# Changes to a minibinder against Corallococcus phospholipase D

The target was phospholipase D from Corallococcus.

Target sequence: MNFEAFPVSEGMLLHDGDYAPFAASWFALARKRLWVSVFIIDTRVLKDPLRSVRGLVEQLAQARWRNVDVRVLVGVSDTPEVHIANTTSALYMRELGLPVRLFHSERHVSTHSKFVIVDDRVLLGSHNWTHSAFHVSHEDSLAVNSPQLAMGLGRDFDRLWAEGARKSEAAHAS

Starting binder: SLRQAKREAKAVLRKIFAVERKIERNGGKASAEDRERLAELEAEFFEKMKPPKREGDRVFFPIDYDQ

Here is the predicted structure of the unmutated complex.
């Protein structure tokens, strides 16, 4: 076990509804990578009445069109509402051409992390990508410029992304 | 088969997406008929794409999204 201290030069606290427009502004400026790890994403039209979630997803698609390395890792849950949200949203994003994987681990049911790496910048906090997180619930996230933190979270993301490649117990269960 | 179940689930999703595109073209205004149709399609999708299950210390996925 080791503990890594990461210097940051600036930090911005994003409360509640501040997250979505702020994240969108960072996504529009992405140049190298835009890696999303979020427990719940819900792009369903009736669950996103203000299009805040779809708006962020559209910025991911535009970054991909600019050849930014976009990756989305989405959590999993046996809760029906969360399962429907995540699976329909993952496939919606894949239809837009985005590389999306559902979380998979030999030891963990899901990821509860909520972070985004945009080049050398990091968003990390309580916000899921849902209407509730953006408009109803009290949420906090931190936005920082830190190449060191982006690198550290990037290593975690790389490992989880590689594990997200399918090991299918379903092939043995059918 | 698992491959057939995946194809059927994707077919249901395309119907969901079509209704959603209709709602979006109407400025986000969904009729009662559209809302009922989405509820039916989501129930059908859930039936065809089951959530992951824990068996002992392992988690497995019924559907392989990456092929």
């Amino acid at each position: 076990m080791n503990f890594e201290a990461f210097p940051v030069s600036e930090g911005m606290l994003l409360h509640d509804g501040d997250y979505a427009p702020f994240a969108a502004s960072w996504f529009a400026l992405a140049r190298k990578r835009l890696w999303v790890s979020v427990f719940i994403i819900d792009t369903r039209v009736l669950k996103d009445p203000l299009r805040s979630v779809r708006g962020l997803v559209e910025q991911l698609a535009q970054a991909r069109w600019r050849n930014v390395d976009v990756r989305v890792l989405v959590g999993v849950s046996d809760t029906p509402e969360v399962h429907i949200a995540n699976t329909t949203s993952a496939l919606y994003m894949r239809e837009l051409g985005l590389p999306v994987r559902l979380f998979h681990s030999e030891r963990h049911v899901s990821t509860h992390s909520k972070f985004v790496i945009v080049d050398d910048r990091v968003l990390l906090g309580s916000h899921n990508w849902t209407h509730s997180a953006f408009h109803v619930s009290h949420e906090d996230s931190l936005a920082v410029n830190s190449p060191q933190l982006a690198m550290g979270l990037g290593r975690d993301f790389d490992r989880l992304w590689a594990e997200g490649a399918r090991k299918s117990e379903a092939a043995h269960a059918s | 088969s698992l491959r057939q179940a995946k194809r059927e689930a994707k077919a249901v999703l395309r119907k969901i997406f079509a209704v959603e595109r209709k709602i979006e073209r109407n400025g986000g205004k969904a009729s009662a008929e559209d809302r009922e149709r989405l509820a039916e399609l989501e129930a059908e999708f859930f039936e065809k794409m089951k959530p992951p299950k824990r068996e002992g210390d392992r988690v497995f996925f019924p559907i392989d999204y990456d092929q």

Nothing was measured at the bench: all structures and effects on binding were computed.

## Round 1: Met49Gln + Phe61Tyr

Binder Met49, in helix 2, hydrogen-bonded through its backbone to target His83, while loop residue Phe61 lay against target Val76 and His104. With both changes introduced, predicted affinity was essentially conserved, and the starting sequence remained the working design. Gln49 kept the hydrogen bond, which needed no particular side chain. Tyr61 stayed on target His104 and traded Val76 for Lys167, apparently an even exchange.

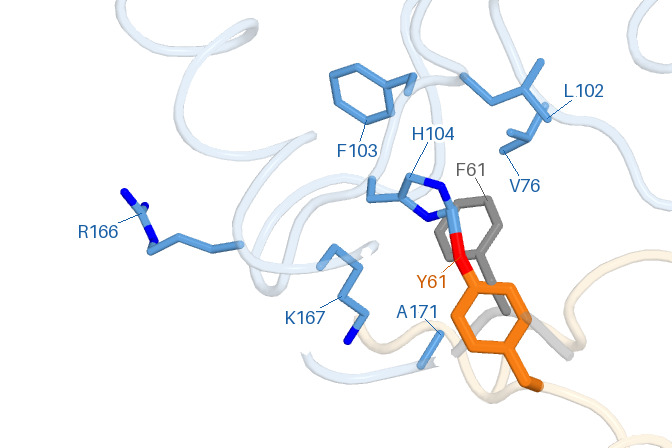
Phe61Tyr, with the old side chain gray, the new one orange, and target residues, including Val76, His104 and Lys167, blue. In every panel, a dashed line is a polar contact in that particular model; some don't hold up in repeat predictions, and the text doesn't count them.

## Round 2: Pro51Gln + Arg54Leu

In the binder's loop, Pro51 rested on target Asp78 and His83, and Arg54 grazed target Val109. The predicted outcome for binding was a loss, so the pair was dropped. Neither new residue held a steady contact, and the binder shifted, losing its backbone bond to target His83. Proline's rigidity may have positioned that stretch, although Arg54Leu could also have been responsible.

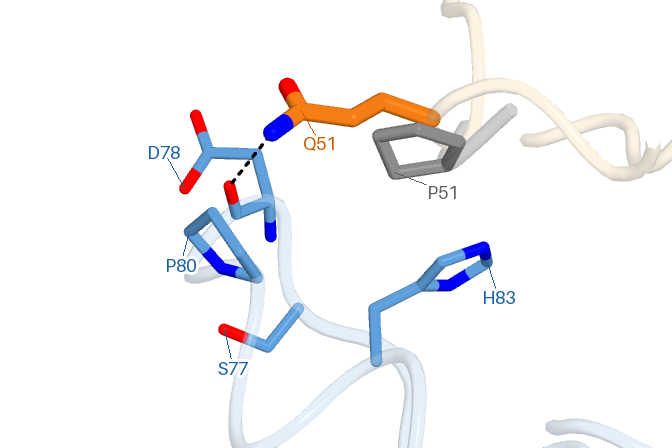
Pro51Gln beside target Asp78, Pro80 and His83.

## Round 3: Glu20Arg + Pro51Asp

Binder Glu20, in helix 1, touched target Val45, hydrogen-bonded to its backbone and formed a salt bridge with target Arg54. Pro51 lay on target Asp78 and His83. Predicted affinity went sharply down, and neither change was kept. The variant could not be placed reliably, leaving no contacts to interpret. Each change plausibly brought like charges together: arginine near target Arg54, aspartate near target Asp78.

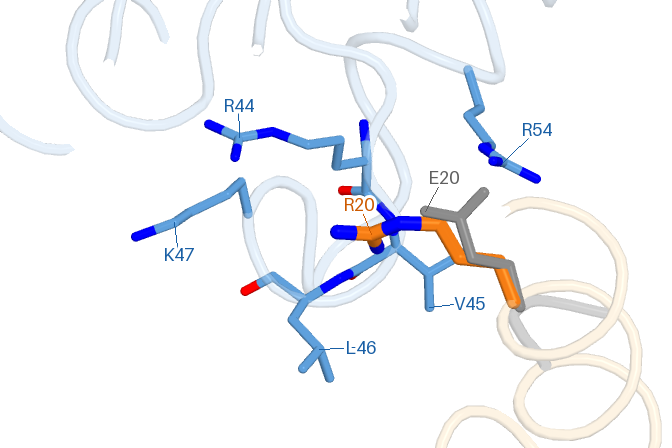
Glu20Arg, laid onto the earlier design's pose, near target Arg44, Val45 and Arg54.

## Round 4: Leu38Phe + Asp64Trp

Binder Leu38, in helix 2, leaned on target Leu46; Asp64, in the loop, had no regular partner. The resulting binder was predicted to be about as tight as the working design, which stood. Phe38 reached target Arg44 as well as Leu46, and Trp64 met target Leu102. Binder Tyr65, however, left target Thr87 and Leu102, so the larger rings may only have redistributed the packing.

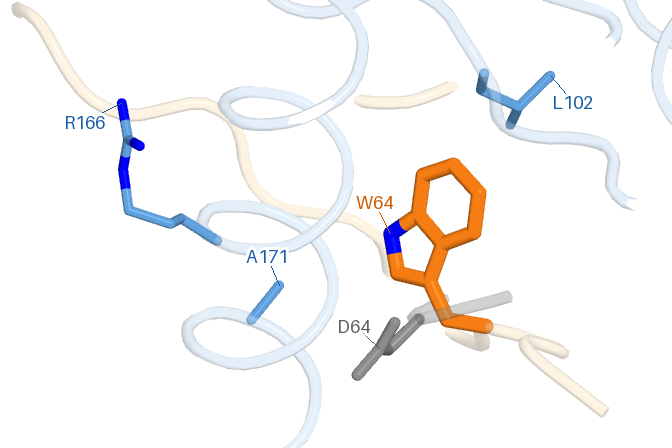
Asp64Trp with target Leu102, Arg166 and Ala171.

## Round 5: Phe17Asn + Ala30Val

Binder Phe17, in helix 1, covered target Leu91, Tyr92 and Glu95, and Ala30, between the helices, brushed target Leu46. Carrying these changes, the binder was severely impaired in modelled binding and was set aside. Asn17 hydrogen-bonded to target Glu95, and Val30 settled against target Leu46. A small polar side chain probably could not replace a ring buried against leucine and tyrosine, though its effect was not isolated.

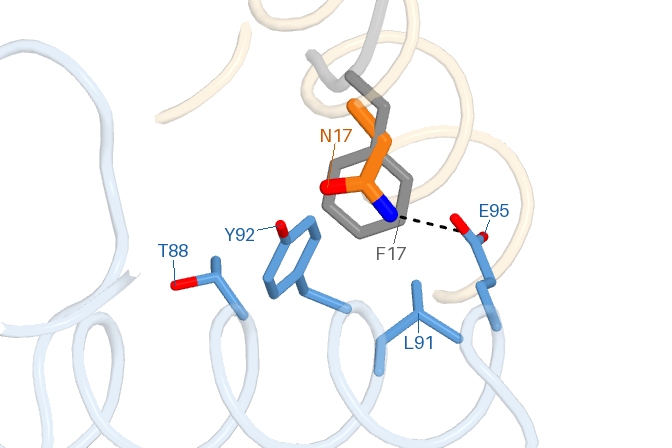
Phe17Asn facing target Leu91, Tyr92 and Glu95.

## Round 6: Arg35Asn + Phe61Glu

Binder Arg35, in helix 2, lay along target Leu46, and Phe61 against target Val76 and His104. The variant was predicted to engage the target less tightly than the working design and was not kept. Asn35 hardly reached target Leu46. Glu61 formed a salt bridge with target Lys167, but the binder moved and its Tyr65 lost target Arg94 and Leu102. One ion pair may not have repaid the lost packing.

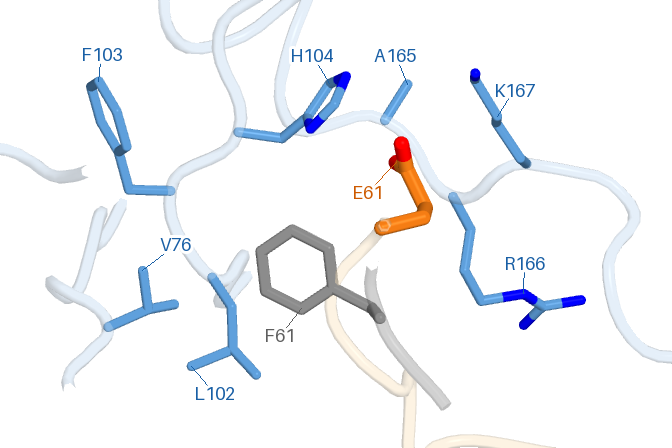
Phe61Glu among target Val76, His104 and Lys167.

## Round 7: Val59Ile + Asp66Lys

In the binder's tail, Val59 touched target Val109, and Asp66 paired with target Arg94. These changes left computed affinity about the same and were not carried forward. Ile59 preserved the contact, whereas Lys66 found no steady partner, and binder Lys6 picked up target His172. Either the salt bridge was worth little or the new contact offset its loss.

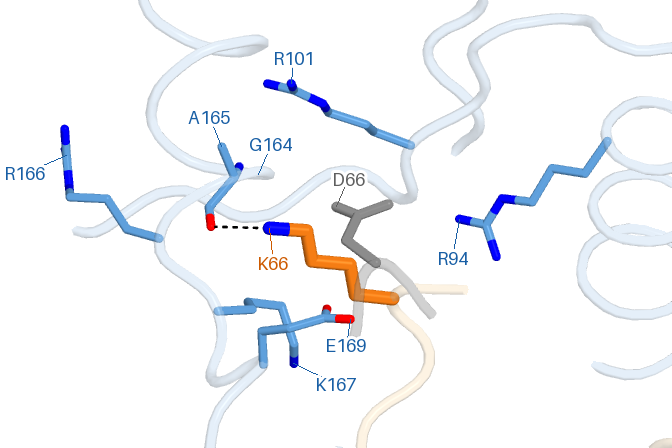
Asp66Lys near target Arg94, Arg101 and Lys167.

## Round 8: Glu20Tyr + Phe46Leu

Binder Glu20 held target Val45 and Arg54, while Phe46, in helix 2, sat against target Pro80, His83 and Ile84. The computed result was weaker engagement, and the working design stayed. Tyr20 lay on target Arg44 and Val45 without glutamate's hydrogen bond or salt bridge. Leu46 of the binder reached only target Ile84. Both the lost polar bonds and the missing ring could have contributed.

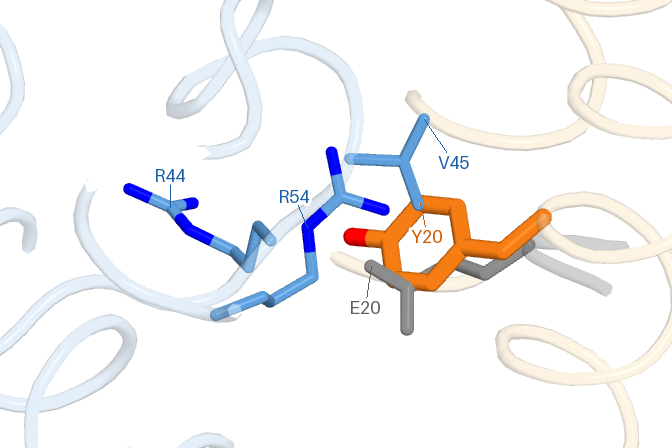
Glu20Tyr with target Arg44, Val45 and Arg54.

## Round 9: Phe46Tyr + Pro62Leu

Binder Phe46 spanned target Pro80, His83 and Ile84; Pro62, in the loop, made no lasting contact. Predicted affinity went up, and this variant became the working design. Tyr46 touched the same three residues, Leu62 still had no partner, and binder Phe61 lost target His104, so the contacts did not explain the gain. A hydroxyl might suit this partly polar patch, or removing proline might have relaxed the loop.

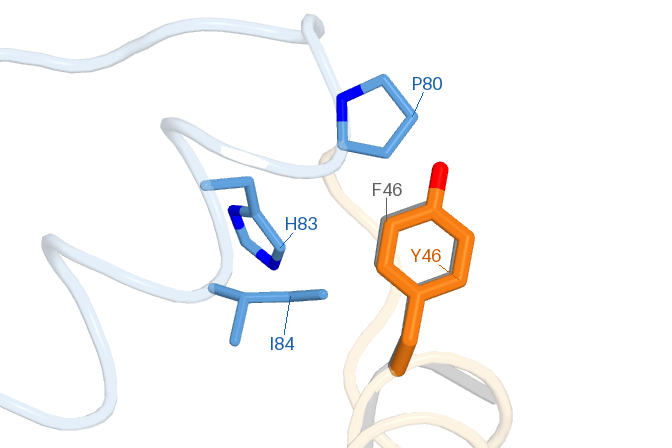
Phe46Tyr against target Pro80, His83 and Ile84.

## Round 10: Arg35Phe + Lys50Ala

Binder Arg35 rested on target Leu46, and loop residue Lys50 skimmed target His83. The pair gave a looser predicted binder than the working design and was discarded. Phe35 and Ala50 made much the same contacts as their predecessors, leaving the loss unexplained. Both changes removed a positive charge, which may have mattered beyond direct contact.

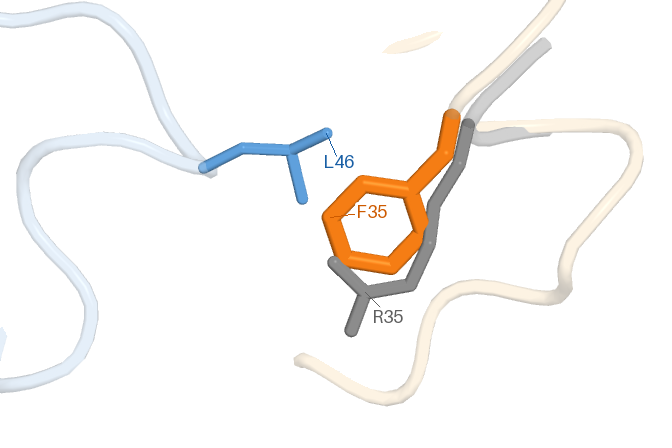
Arg35Phe beside target Leu46.

## Round 11: Glu24Phe + Gly56Ile

Binder Glu24, in helix 1, touched target Val45 and formed salt bridges with target Arg51 and Arg54; loop residue Gly56 had no stable contact. With these changes, predicted binding was greatly impaired, and both were dropped. Phe24 met only target Arg51, Ile56 found no partner, and the binder shifted. The ring may have fitted poorly, or isoleucine may have disrupted a turn that needed glycine's flexibility.

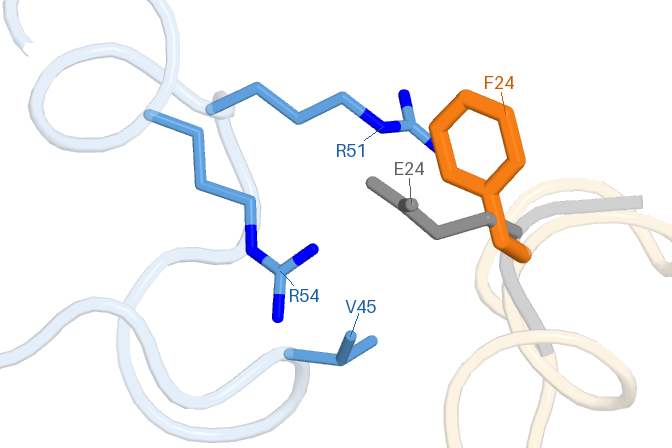
Glu24Phe with target Val45, Arg51 and Arg54.

## Round 12: Val59Thr + Asp66Pro

By now binder Val59 only grazed target Val76 and His104, and Asp66 scarcely met target Arg94. The variant was expected to bind about as tightly as the working design, which was retained. In a shifted pose, Thr59 brushed target Val109, and Pro66 target Ser168 and Glu169. Swapping one set of glancing contacts for another presumably cost little.

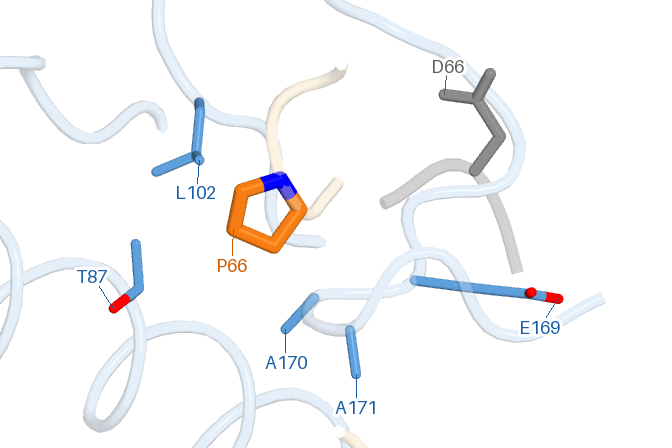
Asp66Pro, with the old binder laid onto the new pose, near target Leu102, Glu169 and Ala170.

## Round 13: Glu20Trp + Arg35Phe

Binder Glu20 was bonded to target Arg54 and the Val45 backbone, and Arg35 lay on target Leu46. Together the changes badly compromised predicted affinity and were rejected. No reliable placement emerged. Arg35Phe had accompanied a smaller loss in round 10, which pointed toward tryptophan, a bulky residue unable to reproduce the carboxylate's bonds, as the likely source of the extra damage.

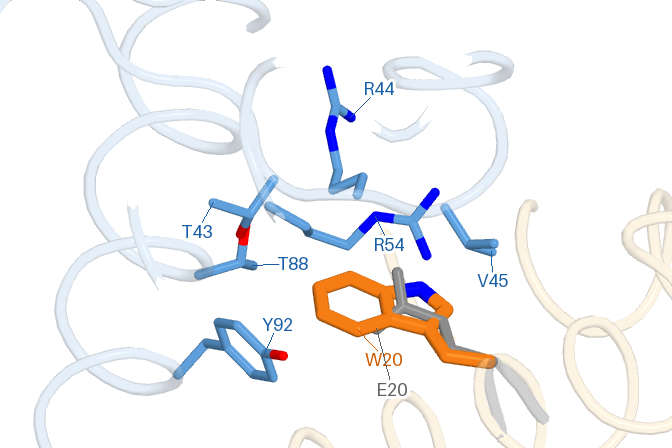
Glu20Trp near target Arg44, Val45, Arg54 and Tyr92.

## Round 14: Leu13Ala + Met49Ser

Binder Leu13, in helix 1, pressed against target Thr88 and Leu91, while Met49 held target His83 through its backbone alone. The predicted outcome was an improvement in binding, and both changes entered the working design. Ala13 just reached target Leu91, and Ser49 added a second hydrogen bond to target His83. The binder resettled, its Arg14 pairing with target Glu95 and its Glu42 touching target Ile84. The gain may have come from serine's hydroxyl, from room freed by alanine, or from both.

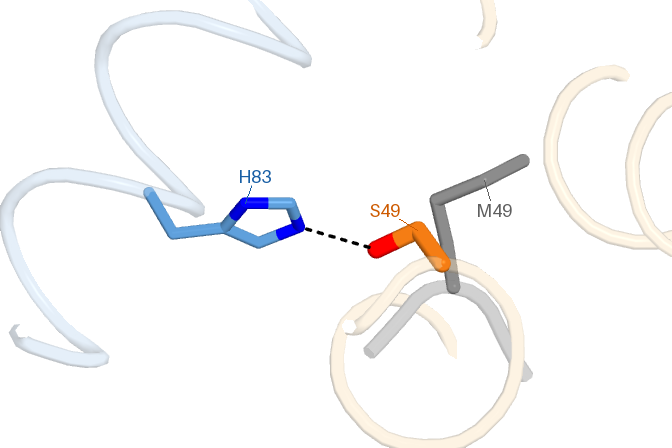
Met49Ser beside target His83.

## Round 15: Phe17Lys + Glu42Phe

Binder Phe17 covered target Leu91, Tyr92 and Glu95; Glu42, in helix 2, paired with target Arg44 and touched Ile84. Computed affinity fell steeply, so the working design stood. Lys17 formed a salt bridge with target Glu95, and Phe42 kept its neighbours without the charge pairing. The binder shifted, breaking the bridges from its Arg14 and Glu20 to target Glu95 and Arg54, respectively. As in round 5, a polar bond seemed a poor substitute for the ring, though Glu42Phe may have shared the blame.

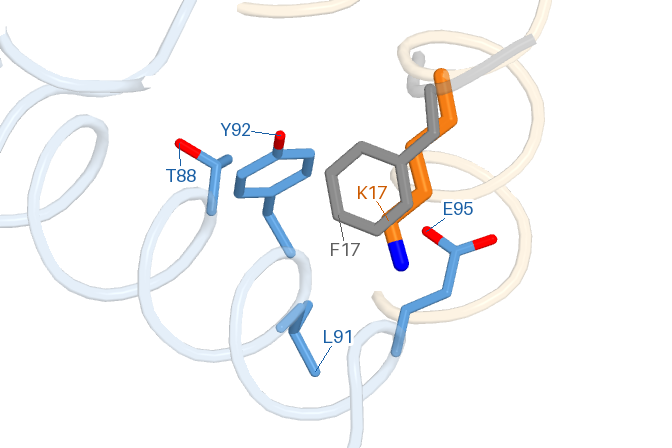
Phe17Lys facing target Leu91, Tyr92 and Glu95.

## Round 16: Glu24Met + Val59Ser

Binder Glu24 still touched target Val45 and bridged Arg51 and Arg54, whereas Val59 had no steady partner. The resulting binder was modelled as roughly as tight as the working design and did not replace it. In a shifted pose, Met24 lay against target Val45 and Arg51, and Ser59 stayed free. These salt bridges thus appeared dispensable, suggesting that round 11 reflected the rigid ring or Gly56Ile more than lost charge.

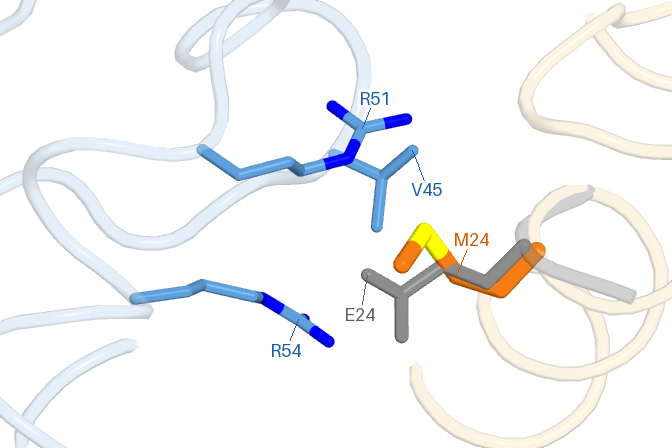
Glu24Met with target Val45, Arg51 and Arg54.

## Round 17: Phe61Lys + Tyr65Val

In the binder's tail, Phe61 leaned on target Lys167, and Tyr65 no longer held a contact. Carrying both changes, the binder was essentially unchanged in predicted binding, and neither was kept. The pose moved: Lys61 had no partner, while Val65 touched target Leu91 and Arg94, with a backbone hydrogen bond to the latter. The tail seemed able to adopt several comparable arrangements.

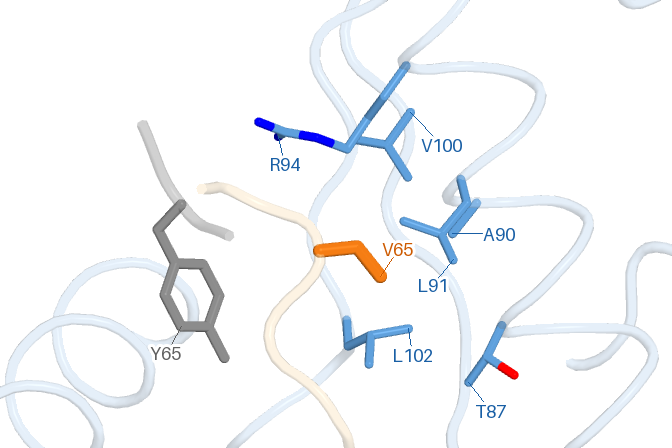
Tyr65Val, with the old binder laid onto the new pose, near target Leu91, Arg94 and Leu102.

## Leu13Ala + Phe46Tyr + Met49Ser + Pro62Leu

The best design overall combined the changes from rounds 9 and 14. It was predicted to bind far better than the start, with a confidently modelled interface.

Final binder: SLRQAKREAKAVARKIFAVERKIERNGGKASAEDRERLAELEAEFYEKSKPPKREGDRVFFLIDYDQ

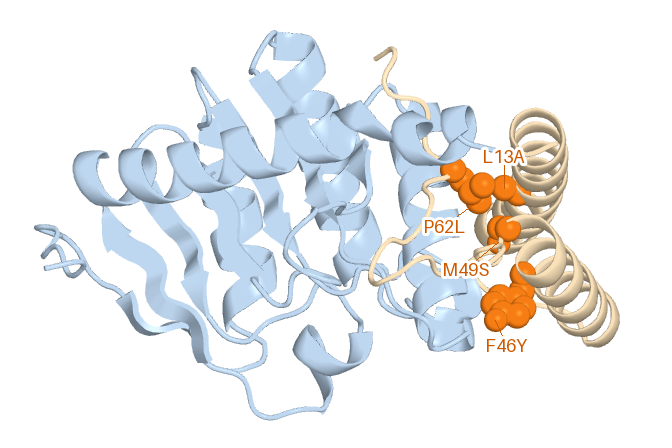
The final complex, with the target pale blue, the binder pale orange, and side chains that differ from the start as orange spheres.

## What the predictions favored

The binder's two helices carried the interface. On helix 1, the predictions favored an aromatic ring at position 17 over target Leu91 and Tyr92, and glutamate at 20 for target Arg54 and the Val45 backbone. Position 24 accepted glutamate or flexible methionine, and a small residue at 13 accompanied the pairing of binder Arg14 with target Glu95.

On helix 2, they favored Arg35 and Leu38 against target Leu46, Glu42 opposite target Arg44, and Phe45, never varied, over target Thr87, Thr88 and Leu91. Around target His83, the preferred binder residues were aromatic Tyr46 and small, hydrogen-bonding Ser49. Because changes always came in pairs, each individual preference remained an inference.

The predictions argued against polar residues at binder position 17, positive or aromatic ones at 20, and replacing Arg35. Changes at binder Pro51 and Gly56 also accompanied losses, while adding contacts in the tail brought no predicted gain.